# Minibinder design against a ribosomal subunit interface protein

The target is a ribosomal subunit interface protein from Bacteria candidate phyla.

Target sequence: MKINITANNIEVTEPLKAHIEERIHSLDKFLSKHDPDNVQTWVVVARTTNHHKHGDVYQAEINLRVGGDAFMAKAEGSDMRAVIDEVKDKVKAELIQHKDKNLRHSE

Starting binder: MTLREFLRFARQMAEYSPKFGLGLYGESLLYYEKKGEIDEDKIVESVLEKSKKKGLNVDEKQVREAVRDLVEAYYEAKREDQ

Co-folded model of the target and the binder:
């Protein structure tokens, strides 16, 4: 799996990078029928300036491409690590739903 | 992955987050693909310009790496169609 991380208004420190990569790799078991070289993931992490809220708003997006399919999610919140966990869980749900749909159609 | 499947992926990327994040990469790639001018440097410049207009502070090295991988995926798909 190839993972691209880009950042908007936030520094991707080594701990943050490791957190992102660990969460993305937790999806590997839902992708095991695919050649790892055919899985590509683009991640954006971002911090926006506060207009009417206390503190920063953090955002994350994942676009995971496997074969001819794409799985996309985004999330936002007050804690970058929690936002990353949330967006990863959304992609996981899409992978599970896609797997279930494919099983019914393949039968 | 076929070229048609890759272009569908790029359109989904562009449409999902057109204002922010990954949408800029899909939009920029598709613009140059339609013109027959896929080129890493042109797409990087397009992403950086769009980011600046939207007030996004981005790291050019990260943008270039992401664009490079996207362009490589495009050419892999194009070779498969040959």
């Amino acid at each position: 799996m190839k993972i691209n991380i880009t950042a908007n208004n936030i520094e991707v420190t080594e701990p943050l990078k490791a957190h992102i990569e660990e969460r993305i790799h937790s999806l590997d078991k839902f992708l095991s029928k695919h050649d790892p070289d055919n899985v590509q993931t683009w991640v954006v992490v971002a911090r926006t300036t506060n207009h009417h809220k206390h503190g920063d708003v953090y955002q994350a997006e994942i676009n995971l491409r496997v074969g001819g399919d794409a799985f996309m999610a985004k999330a936002e919140g007050s804690d970058m690590r929690a936002v990353i966990d949330e967006v990863k869980d959304k992609v996981k749900a899409e992978l599970i739903q896609h797997k279930d749909k494919n099983l019914r159609h393949s039968e | 992955m076929t070229l048609r499947e890759f272009l569908r992926f790029a359109r989904q990327m562009a449409e999902y987050s057109p204002k922010f994040g990954l949408g800029l990469y899909g939009e920029s790639l598709l613009y140059y693909e339609k013109k027959g001018e896929i080129d890493e440097d042109k797409i990087v410049e397009s992403v950086l310009e769009k980011s600046k207009k939207k007030g996004l502070n981005v790291d050019e090295k990260q943008v270039r790496e992401a664009v490079r991988d996207l362009v490589e995926a495009y050419y892999e798909a194009k070779r498969e169609d040959q």

All structures and binding changes described here were predicted by computation, and none was checked by measurement.

## Helix 4 and the binder's loops

A73V was predicted to stabilize the complex greatly and became the baseline. On binder helix 4, Ala73 had only grazed the target's Gln40 and Arg65, whereas valine packed against Trp42 and Arg65. Its branched side chain probably filled space that alanine left open.

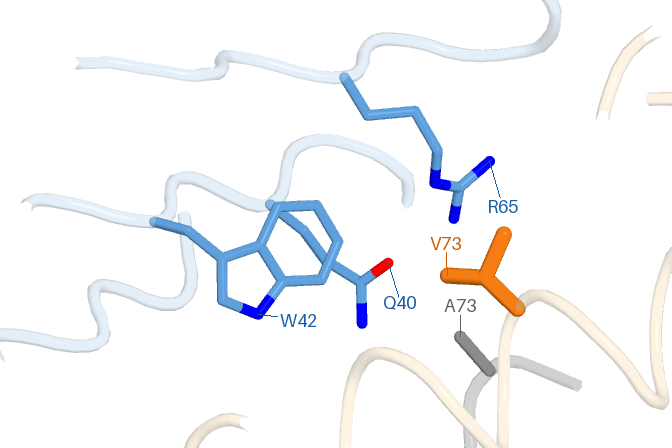
A73V near target Gln40, Trp42 and Arg65, with the old side chain gray, the new one orange and target residues blue. Throughout, dashed lines are the polar contacts of just the one model drawn; the text counts only contacts that most of the models share.

F20R+L56S improved predicted binding and was carried forward. In a binder loop, Phe20 had rested on the target's Ala46 and Gln59. Arginine hydrogen-bonded to Gln59 and formed a salt bridge with Glu61, though it lay near the like-charged Lys74. Loop position 56 hardly reached the target either way, and this candidate could not separate the two effects.

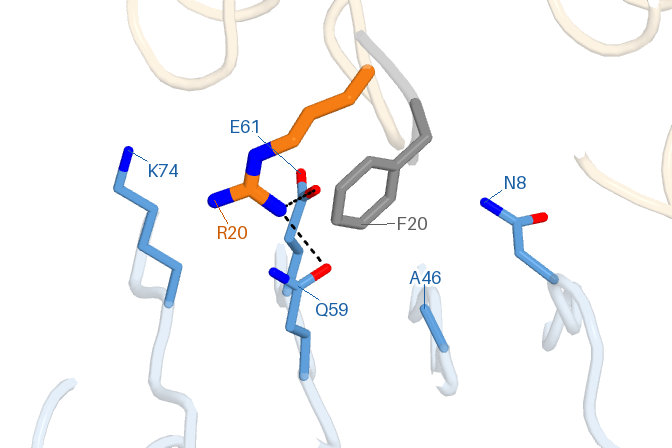
F20R with target Asn8, Ala46, Gln59, Glu61 and Lys74.

With A10L+N57T, computed binding fell sharply. Position 10 on helix 1 had no steady target contact before or after, and Thr57 kept the loop's backbone hydrogen bonds to target Asn9. The contacts did not explain the loss.

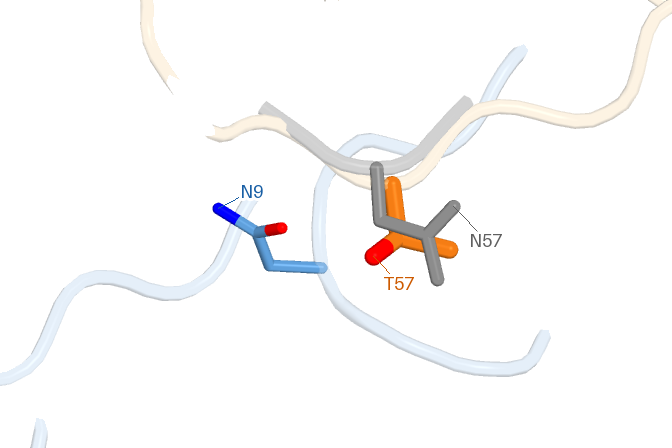
N57T beside target Asn9.

S56L, a reversion, was predicted to bind more weakly. Leucine only brushed the target's Asn8 and Asn9, while binder Val58 lost its packing on Asn8. Serine therefore seemed to have contributed to the earlier gain, perhaps through the shape of this loop.

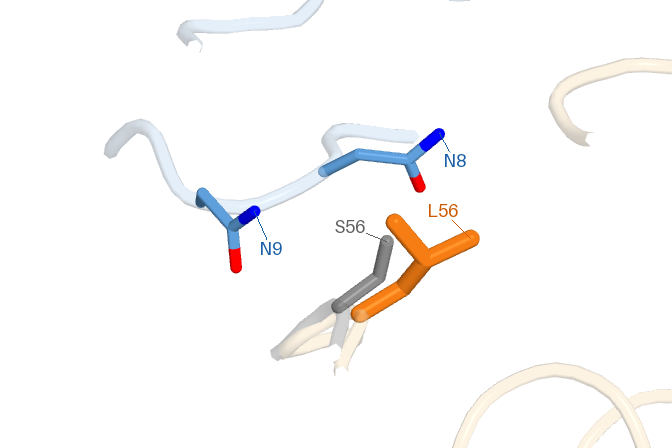
S56L beside target Asn8 and Asn9.

## The surface around Trp42 and Glu61

L22N+A66S reduced predicted binding. On helix 2, Leu22 had packed against the target's Trp42 and Val44. Asparagine kept that packing and added hydrogen bonds to the Trp42 backbone and Asn63, while Ser66 on helix 4 gained one to Thr6. Burying polar groups costs them their water, which may have outweighed the new bonds at either site.

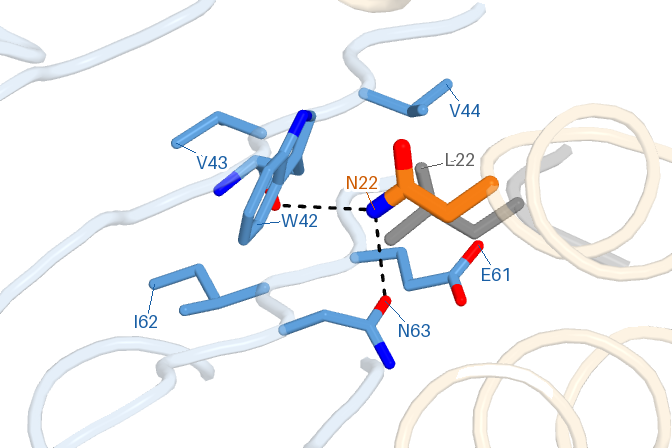
L22N among target Trp42, Val43, Val44, Glu61, Ile62 and Asn63.

Reverting with V73A gave a poorer predicted binder. Valine's packing on target Arg65 dwindled to a light touch, and binder Asp69 came off Trp42. This agreed with the first candidate in favoring some nonpolar bulk at position 73.

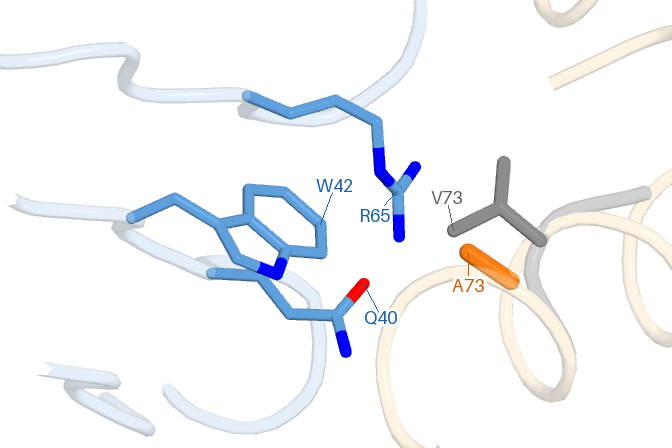
V73A with target Gln40, Trp42 and Arg65.

M1N+S56L+L70W was predicted to destabilize the complex severely, and the binder could not be placed with confidence. Met1 had lain against the target's Arg65 and Gly68, and Leu70 on helix 4 against Trp42. A tryptophan may have crowded that ring, but the other mutations could have contributed.

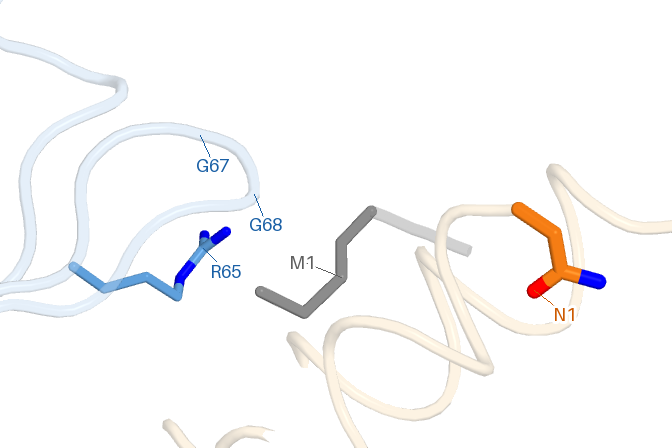
M1N laid onto the baseline pose, near target Arg65, Gly67 and Gly68.

Y16V+R20W left predicted binding about the same, so the baseline stood. Tyr16 on helix 1 had covered the target's Met72, Ala73 and Lys74, while valine kept only the Met72 packing and a backbone hydrogen bond to Lys74. Trp20 gave up arginine's polar contacts. New contacts, from binder Leu22 to target Ile62 and binder Tyr25 to target Thr6, may have compensated.

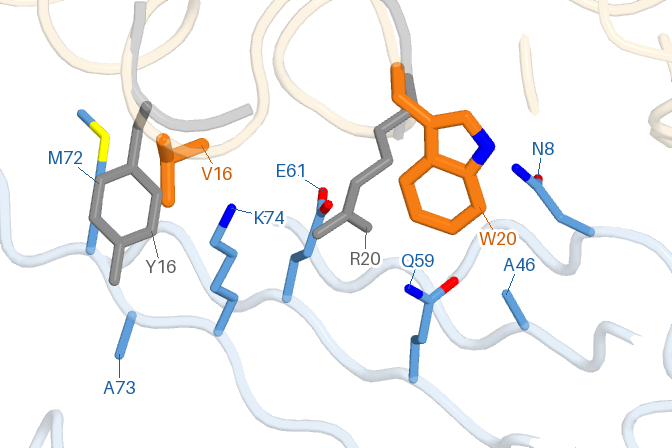
Y16V+R20W with target Asn8, Ala46, Gln59, Glu61, Met72, Ala73 and Lys74.

Computed binding also held roughly level with R20F+L22N+D69S, which was not kept. Phe20 lost the salt bridge to target Glu61, while Asn22 again bonded to the Trp42 backbone and Asn63. On helix 4, Ser69 hydrogen-bonded to the target's Lys2 and Asn4 but lacked aspartate's salt bridge to Lys2. Gains and losses may have canceled.

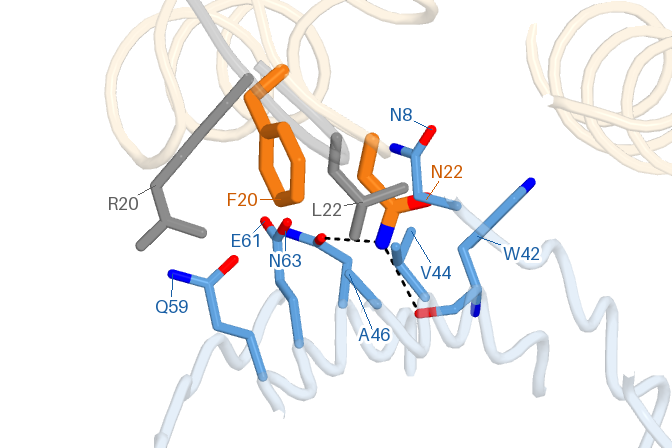
R20F and L22N with target Asn8, Trp42, Val44, Ala46, Gln59, Glu61 and Asn63.

## The strands carrying Lys2, Asn4 and Gln40

M13W+V73D was a much poorer predicted binder. Trp13 on helix 1 extended its reach from target Met72 to Trp42 and Asn63, and Asp73 bonded to Gln40 and paired with Arg65. However, binder Phe9, Ala66 and Asp69 all lost contact with Trp42. The added bulk or charge may have disturbed the fit around that residue.

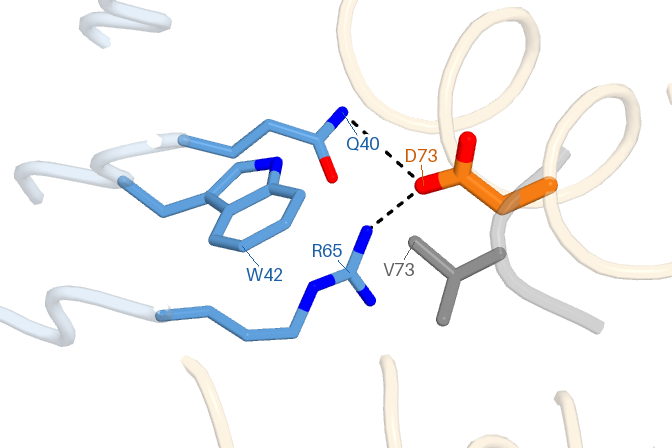
V73D with target Gln40, Trp42 and Arg65.

Y25M+D69K lowered computed binding steeply. Met25 on helix 2 gained packing on target Trp42, but Lys69 replaced the salt bridge to Lys2 with a like-charge approach and lost the hydrogen bond to Asn4. Repulsion was a plausible cause, though it was not isolated.

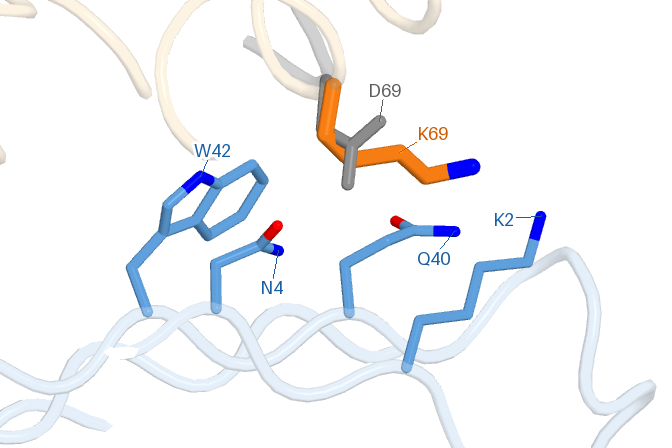
D69K with target Lys2, Asn4, Gln40 and Trp42.

L22N+Y25L+D69S was predicted to bind more tightly and became the baseline. Asn22 made its hydrogen bonds to the target's Trp42 backbone and Asn63, and Ser69 retained contact with Asn4 and Trp42 without a salt bridge. Leu25 merely grazed Trp42, as tyrosine had grazed Thr6. Unlike the similar, neutral candidate, this one kept Arg20 and carried Leu25, so either could explain the difference.

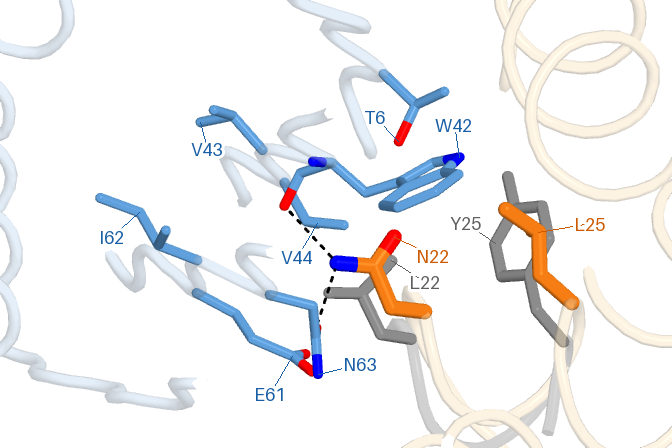
L22N and Y25L with target Thr6, Trp42, Val43, Val44, Glu61, Ile62 and Asn63.

Predicted binding dropped far below the new baseline with S69Y+L70I+V73S, all on helix 4. Tyr69 reached the backbone of target Lys2 and Thr41 but lost the Asn4 hydrogen bond, and Ile70 stayed on Trp42. Ser73 traded packing on Gln40 and Arg65 for a hydrogen bond to Gln40. Binder Asn22 also stopped packing on Trp42 and Glu61, suggesting a shift across the interface.

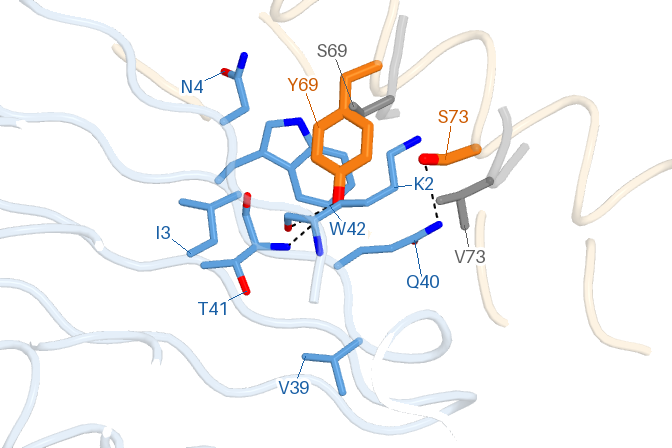
S69Y and V73S with target Lys2, Ile3, Asn4, Val39, Gln40, Thr41 and Trp42.

D59K+S69A+E76L was predicted to be strongly destabilizing and yielded no reliable binding mode. Loop residue Asp59 had scarcely touched target Ala7. Alanine could not supply Ser69's hydrogen bond to Asn4, nor leucine the salt bridge from Glu76 on helix 4 to Arg65. Either loss might have mattered.

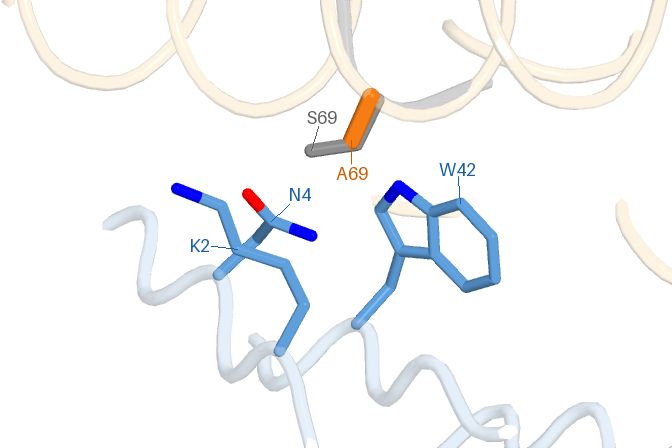
S69A laid onto the baseline pose, near target Lys2, Asn4 and Trp42.

## The central sheet and its edges

N22M made computed binding go down. Methionine still packed on the target's Trp42, Val44 and Asn63, but lost asparagine's hydrogen bonds and its packing on Glu61. As a single mutation, it suggested that in this baseline a polar amide suited the site better than a nonpolar chain.

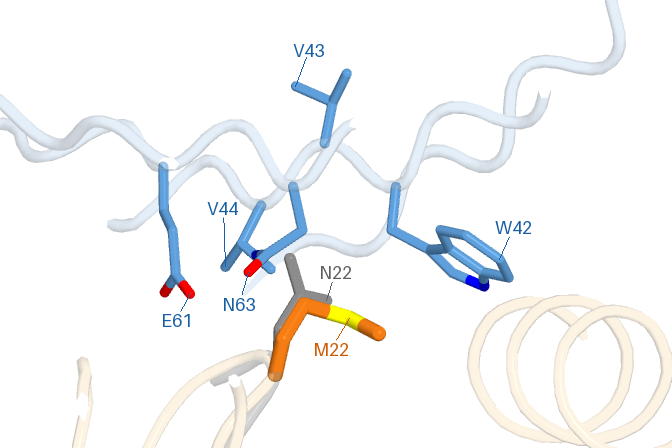
N22M among target Trp42, Val43, Val44, Glu61 and Asn63.

Y16R+R20F+V73E was predicted to bind far more weakly. Arg16 kept only the packing on target Met72, and Phe20 exchanged a hydrogen bond to Gln59 for packing and a backbone bond to Asn8. Glu73 paired with Arg65, but binder Glu76 lost its own salt bridge there, so the new acid may simply have displaced it. No mutation could be singled out.

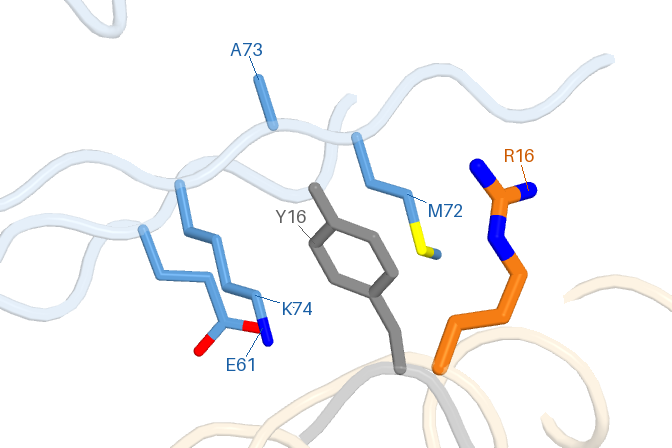
Y16R with target Glu61, Met72, Ala73 and Lys74.

For S56L+N57T, predicted binding was essentially unchanged, and the baseline stayed. Thr57 preserved the backbone hydrogen bonds to target Asn9, while binder Val58 again left Asn8. This hinted that A10L had driven the earlier large loss and that Leu56's cost depended on context, although the baselines differed.

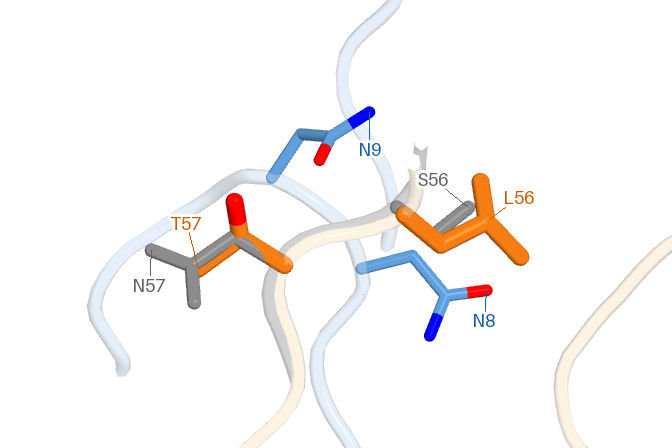
S56L+N57T beside target Asn8 and Asn9.

M13L+G55R+A66E greatly reduced predicted binding, with no dependable placement of the binder. Met13 had packed on the target's Trp42 and Asn63, and loop residue Gly55 had just touched Asn9. Ala66 had sat close enough to Trp42 for a backbone hydrogen bond, so glutamate may not have fitted, though any of the mutations could have been responsible.

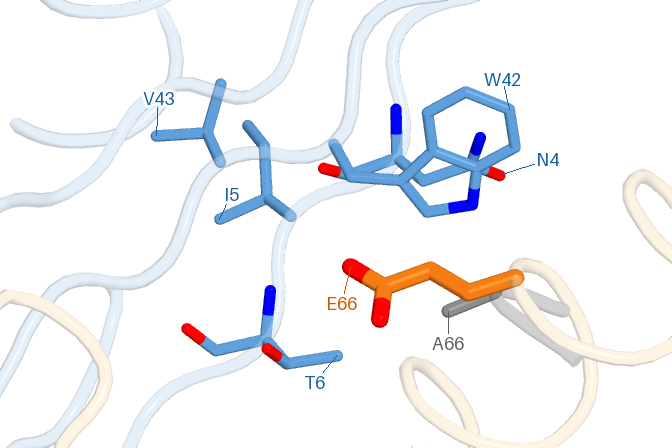
A66E laid onto the baseline pose, near target Asn4, Ile5, Thr6, Trp42 and Val43.

F9M+S51N was a better predicted binder and was kept. Met9 on helix 1 retained phenylalanine's packing on the target's Arg65 and Ala70 but not on Trp42 or Met72, and binder Glu5 gained contact with Gly68. Asn51 on helix 3 came lightly into contact with target Asn8. A flexible methionine may have let helix 1 settle, but the contacts offered no clear explanation.

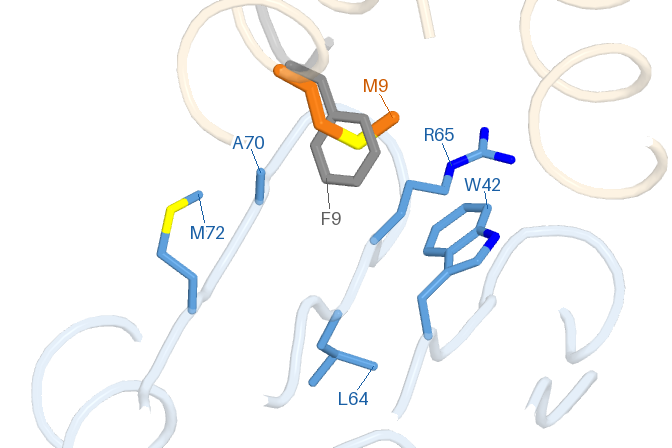
F9M with target Trp42, Leu64, Arg65, Ala70 and Met72.

## What the target wants from a binder

The best design carried F9M, F20R, L22N, Y25L, S51N, L56S, D69S and A73V. It had a confidently modelled interface and was predicted to bind far more tightly than the start.

Best design: MTLREFLRMARQMAEYSPKRGNGLLGESLLYYEKKGEIDEDKIVESVLEKNKKKGSNVDEKQVREAVRSLVEVYYEAKREDQ

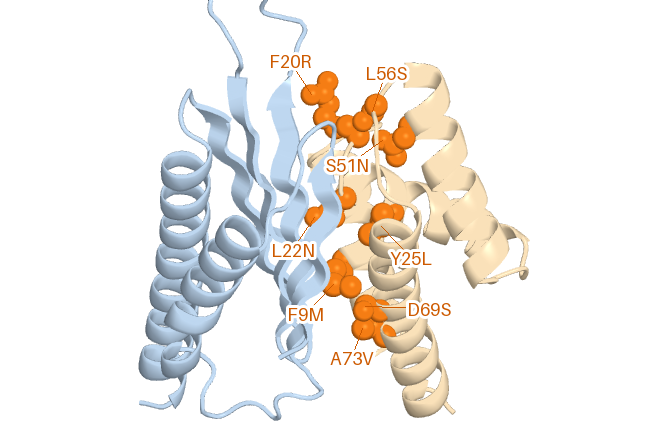
The whole final complex, with the target pale blue, the binder pale orange and side chains changed from the start as orange spheres.

The predictions favored a close fit around target Trp42, made by binder Asn22, Ala66, Ser69 and Leu70. Single mutations gave the clearest evidence: nonpolar valine over alanine at 73, hydrogen-bonding asparagine over methionine at 22, and serine over leucine at 56 in an earlier baseline. Combined mutations pointed less firmly to a small residue at 66 and a short hydrogen-bonding one at 69, facing target Asn4.

Around this center, the favored design placed binder Met1 and Met9 on target Arg65, with Glu76 supplying a salt bridge. Binder Tyr16 covered the target strand from Met72 to Lys74, binder Gln62 met Thr6 and Ala7, and the backbone of position 57 paired with target Asn9. Positions 16, 20 and 57 tolerated some substitutions.

The predictions disfavored candidates with an acid or serine at 73, lysine or tyrosine at 69, glutamate at 66 or tryptophan at 70, though each came with other mutations. Added hydrogen bonds and salt bridges did not reliably improve computed binding, especially when packing on Trp42 was lost along the way.